# Nanobody design against a Flavobacteriaceae antibiotic biosynthesis monooxygenase

Target, antibiotic biosynthesis monooxygenase: METNCEVILKSEVKNSMVNNLMNFLDENLPNVRGFKGCLSVKILFNKETNEMVFYEEWISKNHHTDYIAFISNNGIMAKLAAFLTKAPEINYYHKLAI

Starting nanobody, numbered sequentially along its chain: EVQVVESGGGLVQPGGSLRLSCAASGFSFSTNYVVVGWYRQAPGNQHERVAIIDYNGDTLYPDSVKGRFTISRDNAKNTGYLQMNSLKSEDTAVYYCATRPLLSKYSEYDYWGQGTQVTVSS

Here is the predicted structure of the unmutated complex.
Amino acid sequence: METNCEVILKSEVKNSMVNNLMNFLDENLPNVRGFKGCLSVKILFNKETNEMVFYEEWISKNHHTDYIAFISNNGIMAKLAAFLTKAPEINYYHKLAI
Amino acid sequence: EVQVVESGGGLVQPGGSLRLSCAASGFSFSTNYVVVGWYRQAPGNQHERVAIIDYNGDTLYPDSVKGRFTISRDNAKNTGYLQMNSLKSEDTAVYYCATRPLLSKYSEYDYWGQGTQVTVSS
């Protein structure tokens, strides 16, 4: 069993703000991709529901929660929240060897 | 054109050491937030990840090699390394390097080498 952490962040984007969020992400994704413990960031979007899903791999859950604390403390989380209809949902998983 | 080339495999006695190299070209480790991983496959087995190192130098190892293998990187040379110490017969496998640029313009694709054989035999 691999010991790294799989992270699913689900968000619903305000209808009028999808392009604005994409510009915001273009500017800010290097911060997550370069953050200690980040192994992968893939972003999925459903045009019918405006759901944007961040599928991430991290060395550990603690590495990801450190990143969340970092962006909460520097105001990036608040800026991200302005594009969303509600608070994003964050869930943590381990990849099964099957 | 992206290329990944492993080197440093060979025949070694139990208890011996080898150092594998993983030379990448076509993108810069320094500017693409590259993650480097080493994998191995013995005949009849599935691939096993034996080491991974993130852009910042943090590493992860399975219990089967922890304490014996050390992954490292030299961003100036676009090269990853796997130092393998205290080798055992069960470490015999083809070893593969995978590099993953995390910058979005490369779509987070893993670029694999063709592998280098490591044989541990008395």
């Amino acid at each position: 069993m691999e010991t790294n952490c799989e992270v699913i962040l689900k968000s619903e984007v305000k209808n009028s703000m999808v392009n604005n969020l994409m510009n915001f992400l273009d500017e800010n994704l290097p911060n997550v991709r370069g953050f200690k413990g980040c192994l992968s960031v893939k972003i999925l979007f459903n045009k019918e529901t405006n759901e944007m899903v961040f599928y991430e791999e991290w060395i550990s859950k603690n590495h990801h929660t450190d990143y969340i604390a970092f962006i909460s403390n520097n105001g990036i989380m608040a800026k991200l929240a302005a594009f969303l209809t509600k608070a994003p949902e964050i869930n943590y998983y381990h990849k099964l060897a099957i | 054109e992206v290329q990944v080339v492993e080197s440093g495999g060979g025949l070694v006695q139990p208890g011996g050491s080898l150092r594998l190299s993983c030379a990448a070209s076509g993108f810069s480790f320094s500017t693409n937030y590259v993650v480097v991983g080493w994998y191995r496959q013995a005949p009849g087995n599935q691939h096993e990840r034996v080491a991974i190192i993130d852009y910042n130098g943090d590493t992860l190892y399975p219990d089967s090699v922890k304490g014996r293998f050390t992954i490292s990187r030299d961003n100036a040379k676009n090269t990853g390394y796997l130092q393998m110490n205290s080798l055992k017969s069960e470490d015999t496998a083809v070893y593969y390097c995978a590099t993953r640029p995390l910058l979005s313009k490369y779509s987070e694709y893993d670029y694999w080498g063709q592998g280098t054989q490591v044989t541990v035999s008395s």

Every structure and binding outcome here is a prediction, with no experimental measurement behind it.

## CDR2 and the surface around target Leu39

If the binder takes Asp54→Lys and Asn56→Tyr, both in CDR2, it is predicted to bind far less strongly. In the starting design, Asp54 hydrogen-bonds to the backbone of target Gly37 and rests against target Ile59, while Asn56 bonds to the backbone of target Gly34. The variant has no reliable pose. Larger side chains may crowd this target loop, and the starting design remains the incumbent.

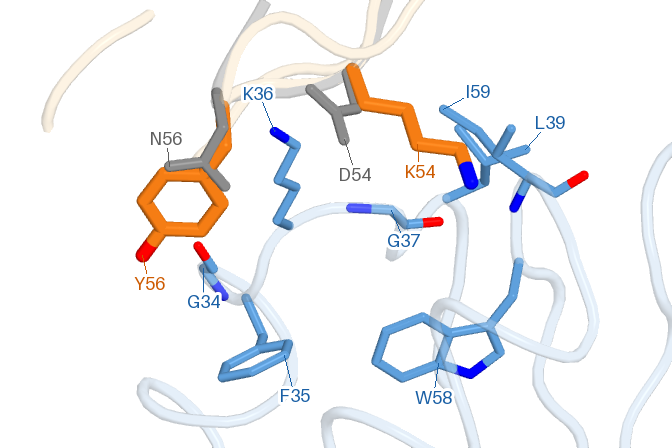
Asp54→Lys and Asn56→Tyr on the incumbent's pose, with old side chains gray, new ones orange, and target residues including Gly34, Gly37 and Ile59 blue. In every panel, a dashed line is a polar contact in that particular model; some don't hold up in repeat predictions, and the text doesn't count them.

Combining Val35→Phe, Asp58→Tyr and Arg100→Leu seems to diminish predicted affinity sharply. Binder Val35 lies against target Leu39, and binder Asp58 and Arg100 form salt bridges with target Lys36 and Glu57, respectively. Removing both charges could explain why no convincing complex forms, but so could the added bulk.

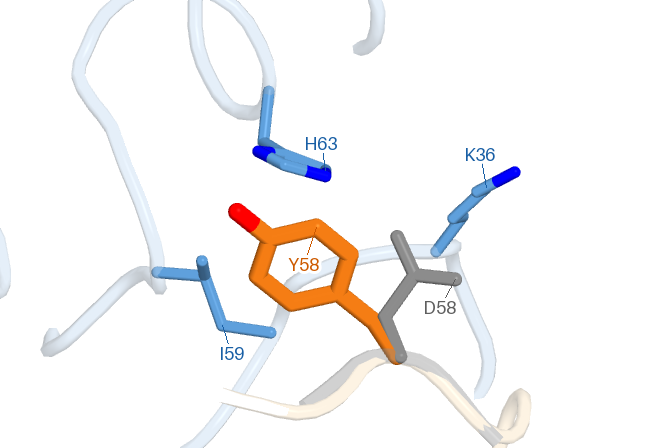
Asp58→Tyr on the incumbent's pose, near target Lys36, Ile59 and His63.

In silico, the Ile52→Trp design's affinity declines steeply relative to the incumbent. This CDR2 isoleucine makes a hydrophobic contact with target Leu39, and with tryptophan the binder cannot be placed reliably. Both side chains are hydrophobic, so size or shape is the likely problem.

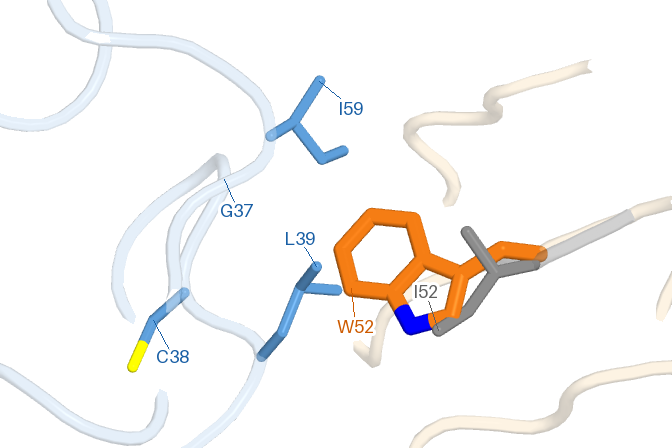
Ile52→Trp on the incumbent's pose, beside target Leu39 and Ile59.

With Val35→Ile, Tyr55→Asp and Asp58→Pro, the binder is expected to bind much less strongly. The original residues meet target Leu39, Gly34 and Lys36, respectively, while the variant's placement is uncertain. It gives up an aromatic ring and a salt-bridging side chain, and proline may distort CDR2, but these effects cannot be separated.

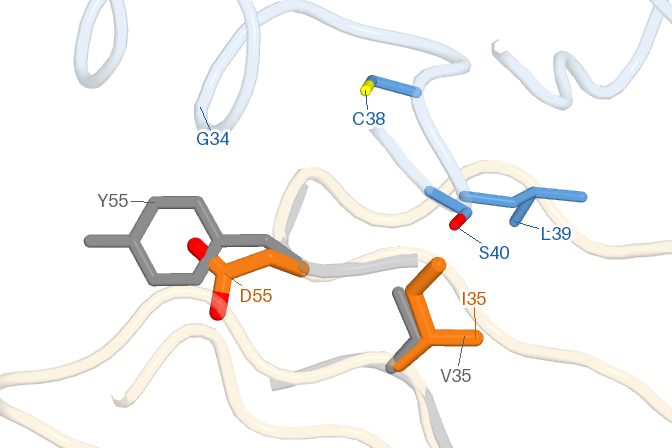
Val35→Ile and Tyr55→Asp on the incumbent's pose, near target Gly34 and Leu39.

## CDR1 and the helix at target Pro30

Tyr33→Leu seems to enhance predicted affinity. The CDR1 tyrosine covers target Pro30, Arg33 and Gly34. Leucine keeps the latter two contacts, and binder Leu103 in CDR3 now meets target Pro30. A smaller nonpolar side chain may let both loops settle against the helix. This design becomes the incumbent.

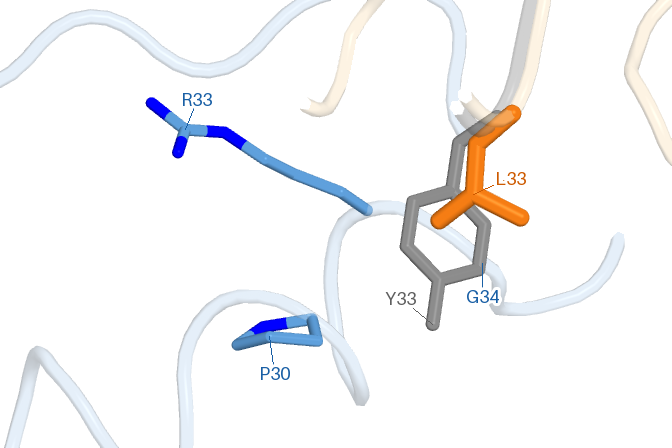
Binder Tyr33→Leu beside target Pro30, Arg33 and Gly34.

## The loop at target Lys36 and the adjoining strand

In silico, affinity with Asp58→Gly falls far below the incumbent's. The aspartate pairs with target Lys36 and hydrogen-bonds to target His63, whereas glycine only grazes target Ile59. Binder Leu33 also loses target Gly34, and binder Asp54 loses target Ile59, suggesting that the disturbance spreads beyond the changed position.

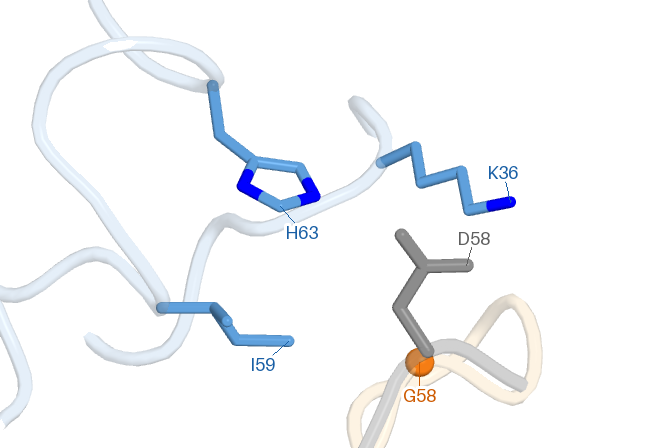
Asp58→Gly near target Lys36, Ile59 and His63.

If the binder takes Asn56→Gly alone, it is predicted to bind less strongly. Asparagine bonds to the backbone of target Gly34 and leans on target Lys36, while glycine holds no lasting contact. In this background, nothing appears to make up for the loss.

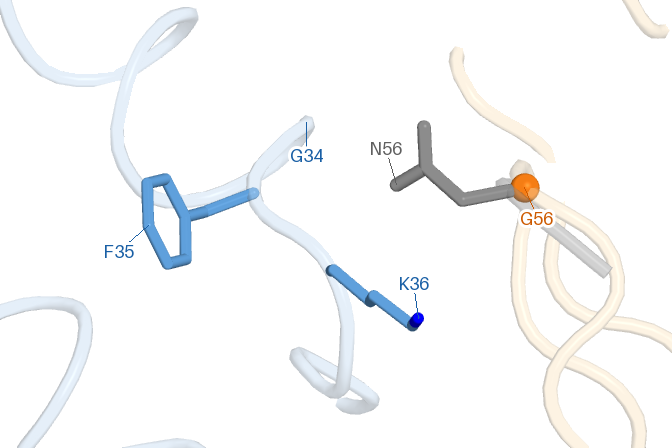
Asn56→Gly beside target Gly34, Phe35 and Lys36.

Asp54→Ile with Tyr61→Asn seems to diminish computed affinity greatly. Isoleucine's branched, nonpolar side chain cannot reproduce the hydrogen bond to target Gly37, and no dependable pose emerges. Binder Tyr61 only brushes target Glu2, which makes position 54 the likelier cause without isolating it.

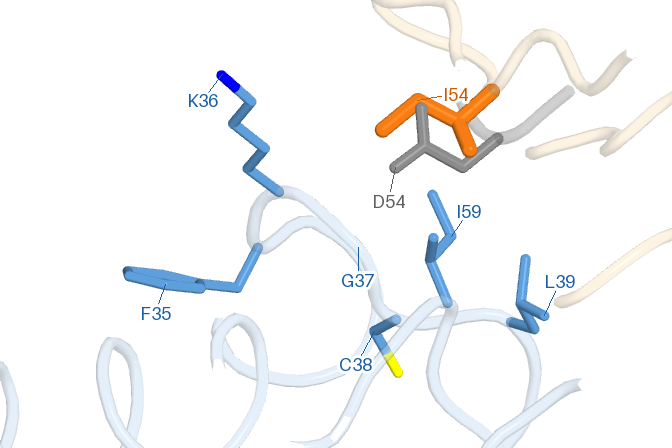
Asp54→Ile near target Gly37, Leu39 and Ile59.

In silico, the design with Tyr61→Arg, Leu102→Trp and Leu103→Phe loses a great deal of affinity against the incumbent. Binder Tyr61 is peripheral, but in CDR3 Leu102 sits against target Arg33 and Leu39, and Leu103 against target Pro30. Aromatic rings may be too large for these sites, though the variant yields no trustworthy complex to inspect.

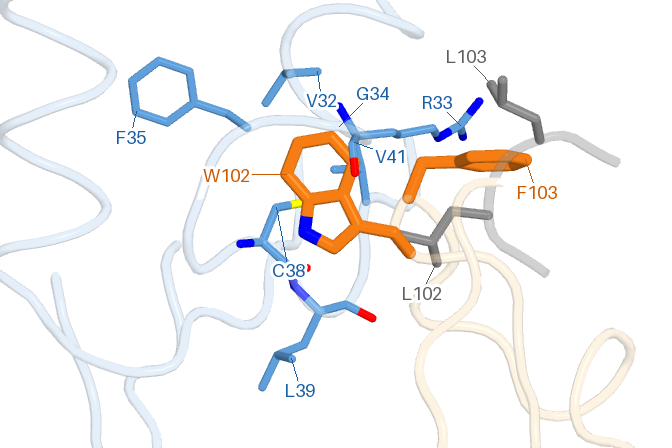
Leu102→Trp and Leu103→Phe on the incumbent's pose, near target Arg33 and Leu39.

Given Leu33→His, Asp58→Met and Glu108→Lys, the binder is expected to bind far less strongly. Binder Glu108 hydrogen-bonds to target Ser40 and the backbone of target Val41, and lies against target Lys42, which a lysine could repel. The other changes alter the helix contact and remove the charge paired with target Lys36. With three regions disturbed, no clear binding mode remains.

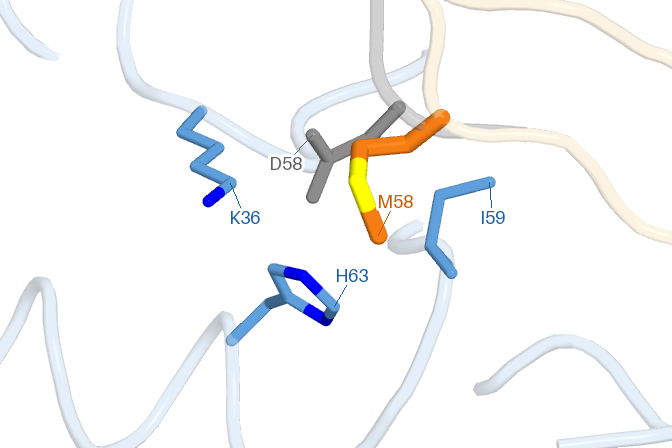
Asp58→Met near target Lys36, Ile59 and His63.

Together, Asp54→Ser, Asn56→Gly and Asp58→Gly seem to enhance predicted affinity. Serine keeps the hydrogen bond to the backbone of target Gly37 and also nestles against that residue, while the glycines only skim the surface around target Lys36. Binder Leu33 gains contact with target Pro30, although binder Arg49 loses a salt bridge to target Glu57 and binder Leu60 leaves target Asn4.

Each glycine is unfavorable alone, so the effects do not simply add. Perhaps a CDR2 made smaller at all three positions seats itself in a way that a partly trimmed loop cannot. All three changes pass into the new incumbent, alongside Leu33.

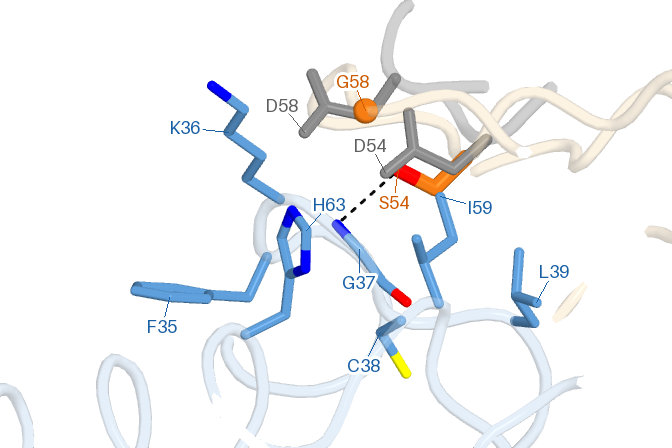
Asp54→Ser and Asp58→Gly near target Lys36, Gly37, Ile59 and His63.

In silico, affinity with Ser54→Trp, Gly56→Glu and Glu108→Tyr declines sharply from that incumbent's. Two small residues facing the target loop become large, and the carboxylate that bonds to target Ser40 and Val41 disappears. Either crowding or lost hydrogen bonds could account for the unresolved pose.

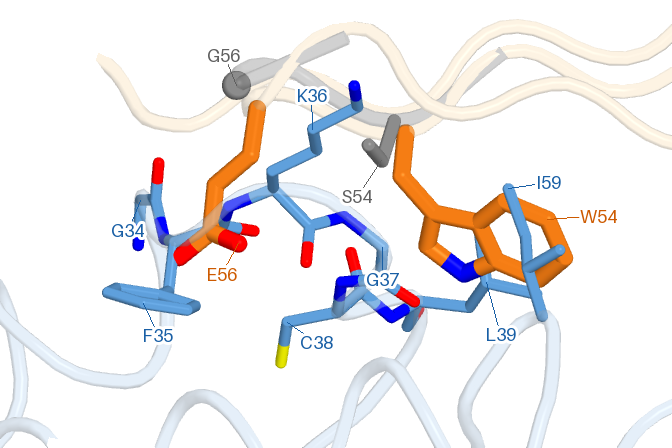
Ser54→Trp and Gly56→Glu on the incumbent's pose, near target Gly34, Lys36 and Gly37.

If the binder takes Ser54→Tyr, Leu102→Trp and Glu108→Tyr, it is predicted to bind much more weakly. The replaced residues hold target Gly37, Arg33 and Ser40, respectively, and the variant finds no convincing placement. All three hydrogen-bond to the target's backbone, a close approach that may leave little room for rings.

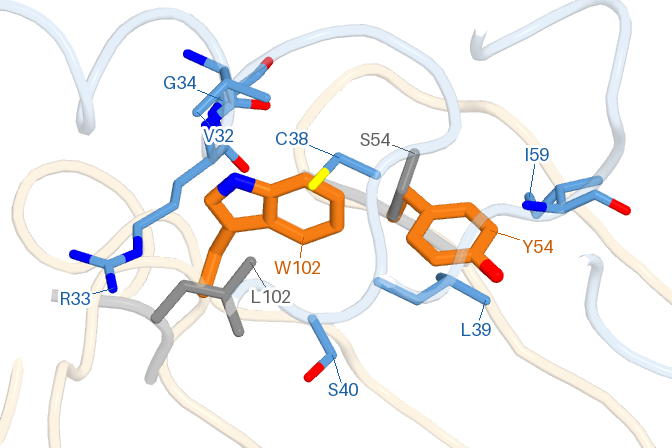
Ser54→Tyr and Leu102→Trp on the incumbent's pose, near target Arg33, Leu39 and Ile59.

Gly56→Asp with Tyr61→Phe seems to diminish modelled affinity greatly. Aspartate comes to rest on target Lys36, and phenylalanine brushes target Glu2 just as tyrosine does. These contacts do not explain the drop, but they show that placing an acid beside a lysine is no guarantee of improvement.

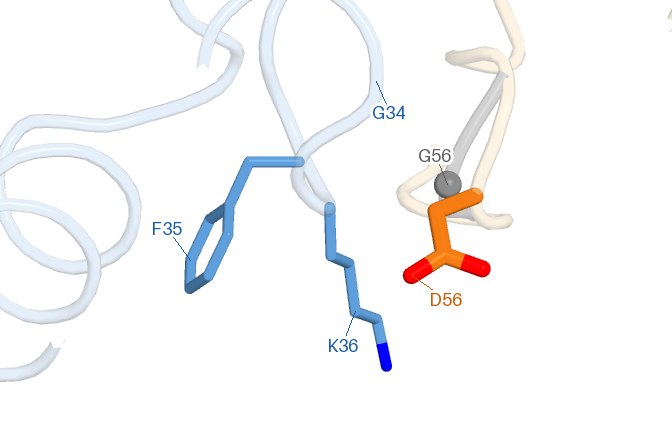
Gly56→Asp beside target Gly34, Phe35 and Lys36.

In silico, the Gly58→Tyr design's affinity falls far below the incumbent's. Glycine makes only glancing contact with target Lys36, Ile59 and His63, and with tyrosine the pose becomes unreliable. The position probably needs glycine's small size or backbone freedom in this version of CDR2.

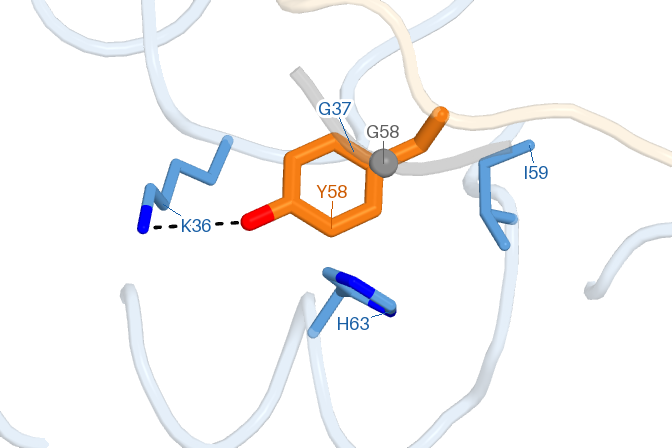
Gly58→Tyr on the incumbent's pose, near target Lys36, Ile59 and His63.

## CDR3, CDR2 and the rim of the interface

With Lys105→His, the binder is expected to bind about as strongly as before. Neither residue at this CDR3 position engages the target consistently, which may explain the tolerance. The incumbent keeps its lysine.

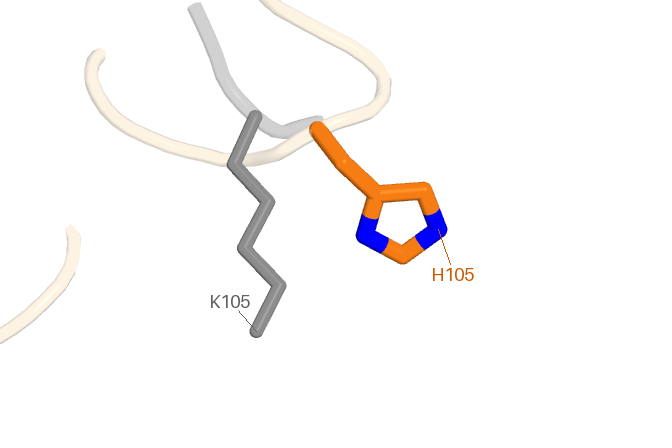
Lys105→His, with no target residue close enough to draw.

Gly56→Tyr with Leu60→Val seems to diminish predicted affinity severely. Binder Gly56 skims target Gly34 through Lys36, and binder Leu60 lies against target Glu2 and Ile59. The variant has no well-defined pose: the ring may crowd the loop, the shorter valine may miss its partners, or both.

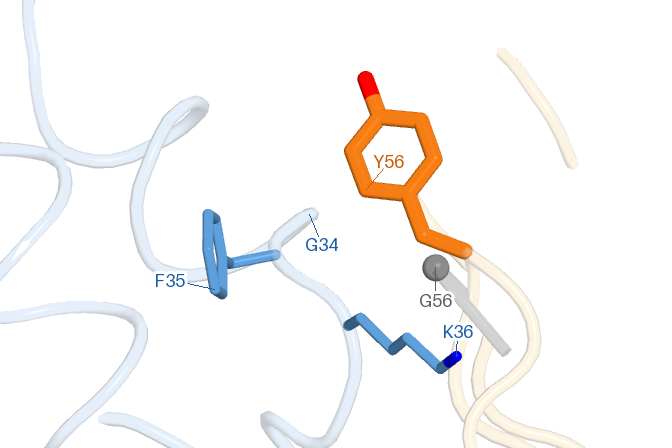
Gly56→Tyr on the incumbent's pose, beside target Gly34, Phe35 and Lys36.

In silico, affinity with Leu103→Gln and Ser107→Glu improves over the incumbent's. Glutamine preserves the contact with target Pro30, and binder position 107 has no persistent partner before or after. Binder Leu102 adds contacts with target Cys38 and Ser40, so the gain may come indirectly from a better-seated CDR3. Neither change can be credited alone, and both are carried forward.

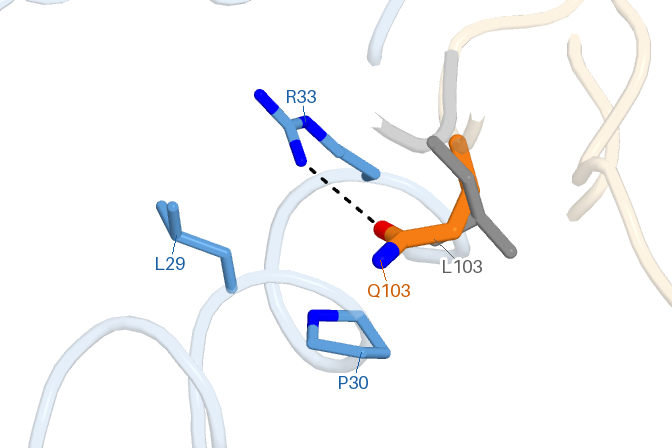
Leu103→Gln near target Leu29, Pro30 and Arg33.

If the binder takes Ser54→Pro and Tyr61→Asp, it is predicted to bind about as strongly. Proline lacks serine's hydrogen bond but fits against target Gly37, Leu39 and Ile59, and binder position 61 still only brushes target Glu2. Binder Leu33 and Tyr55 lose target Gly34, and binder Leu102 loses target Cys38. Gains and losses may cancel, and the incumbent stands.

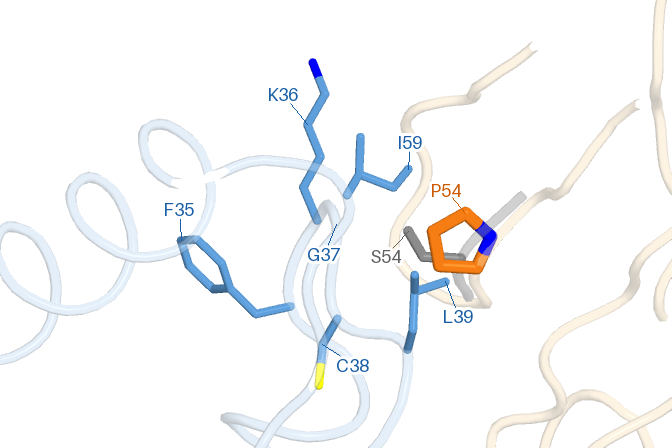
Ser54→Pro near target Gly37, Leu39 and Ile59.

## The whole interface

The best design carries Tyr33→Leu, Asp54→Ser, Asn56→Gly, Asp58→Gly, Leu103→Gln and Ser107→Glu. It is predicted to bind far better than the starting nanobody, with a confidently modelled interface.

Its sequence: EVQVVESGGGLVQPGGSLRLSCAASGFSFSTNLVVVGWYRQAPGNQHERVAIISYGGGTLYPDSVKGRFTISRDNAKNTGYLQMNSLKSEDTAVYYCATRPLQSKYEEYDYWGQGTQVTVSS

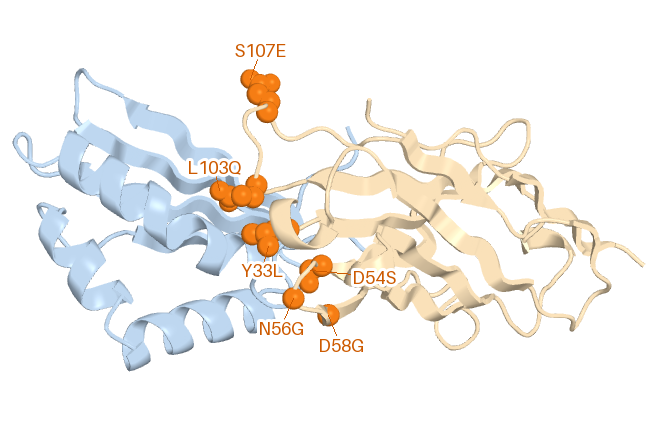
The whole complex, with the target pale blue, the binder pale orange, and side chains that differ from the start as orange spheres.

The predictions favor a binder that surrounds target Leu39 with moderately sized aliphatic residues: Val35, Ile52 and Leu102. Polar anchors accompany them, with binder Arg100 reaching the target's Leu39 backbone and Glu57, binder Glu108 bonding to target Ser40 and Val41, and framework Arg49 bonding to target Asn4. On the target helix, leucine is favored over tyrosine at binder position 33, joined by binder Tyr55 and Gln103.

Facing the loop at target Lys36, the predictions favor a compact CDR2, with Ser54, Gly56 and Gly58 adopted as a set. Proline at 54 is tolerated alongside Asp61, so compactness there may matter more than the hydrogen bond.

They disfavor introducing either glycine alone, tryptophan at binder position 52 and tyrosine at 58. Designs with bulky residues at 54, 56 or 102, or without Arg100 or Glu108, also fare much worse, though that evidence comes only from combined changes.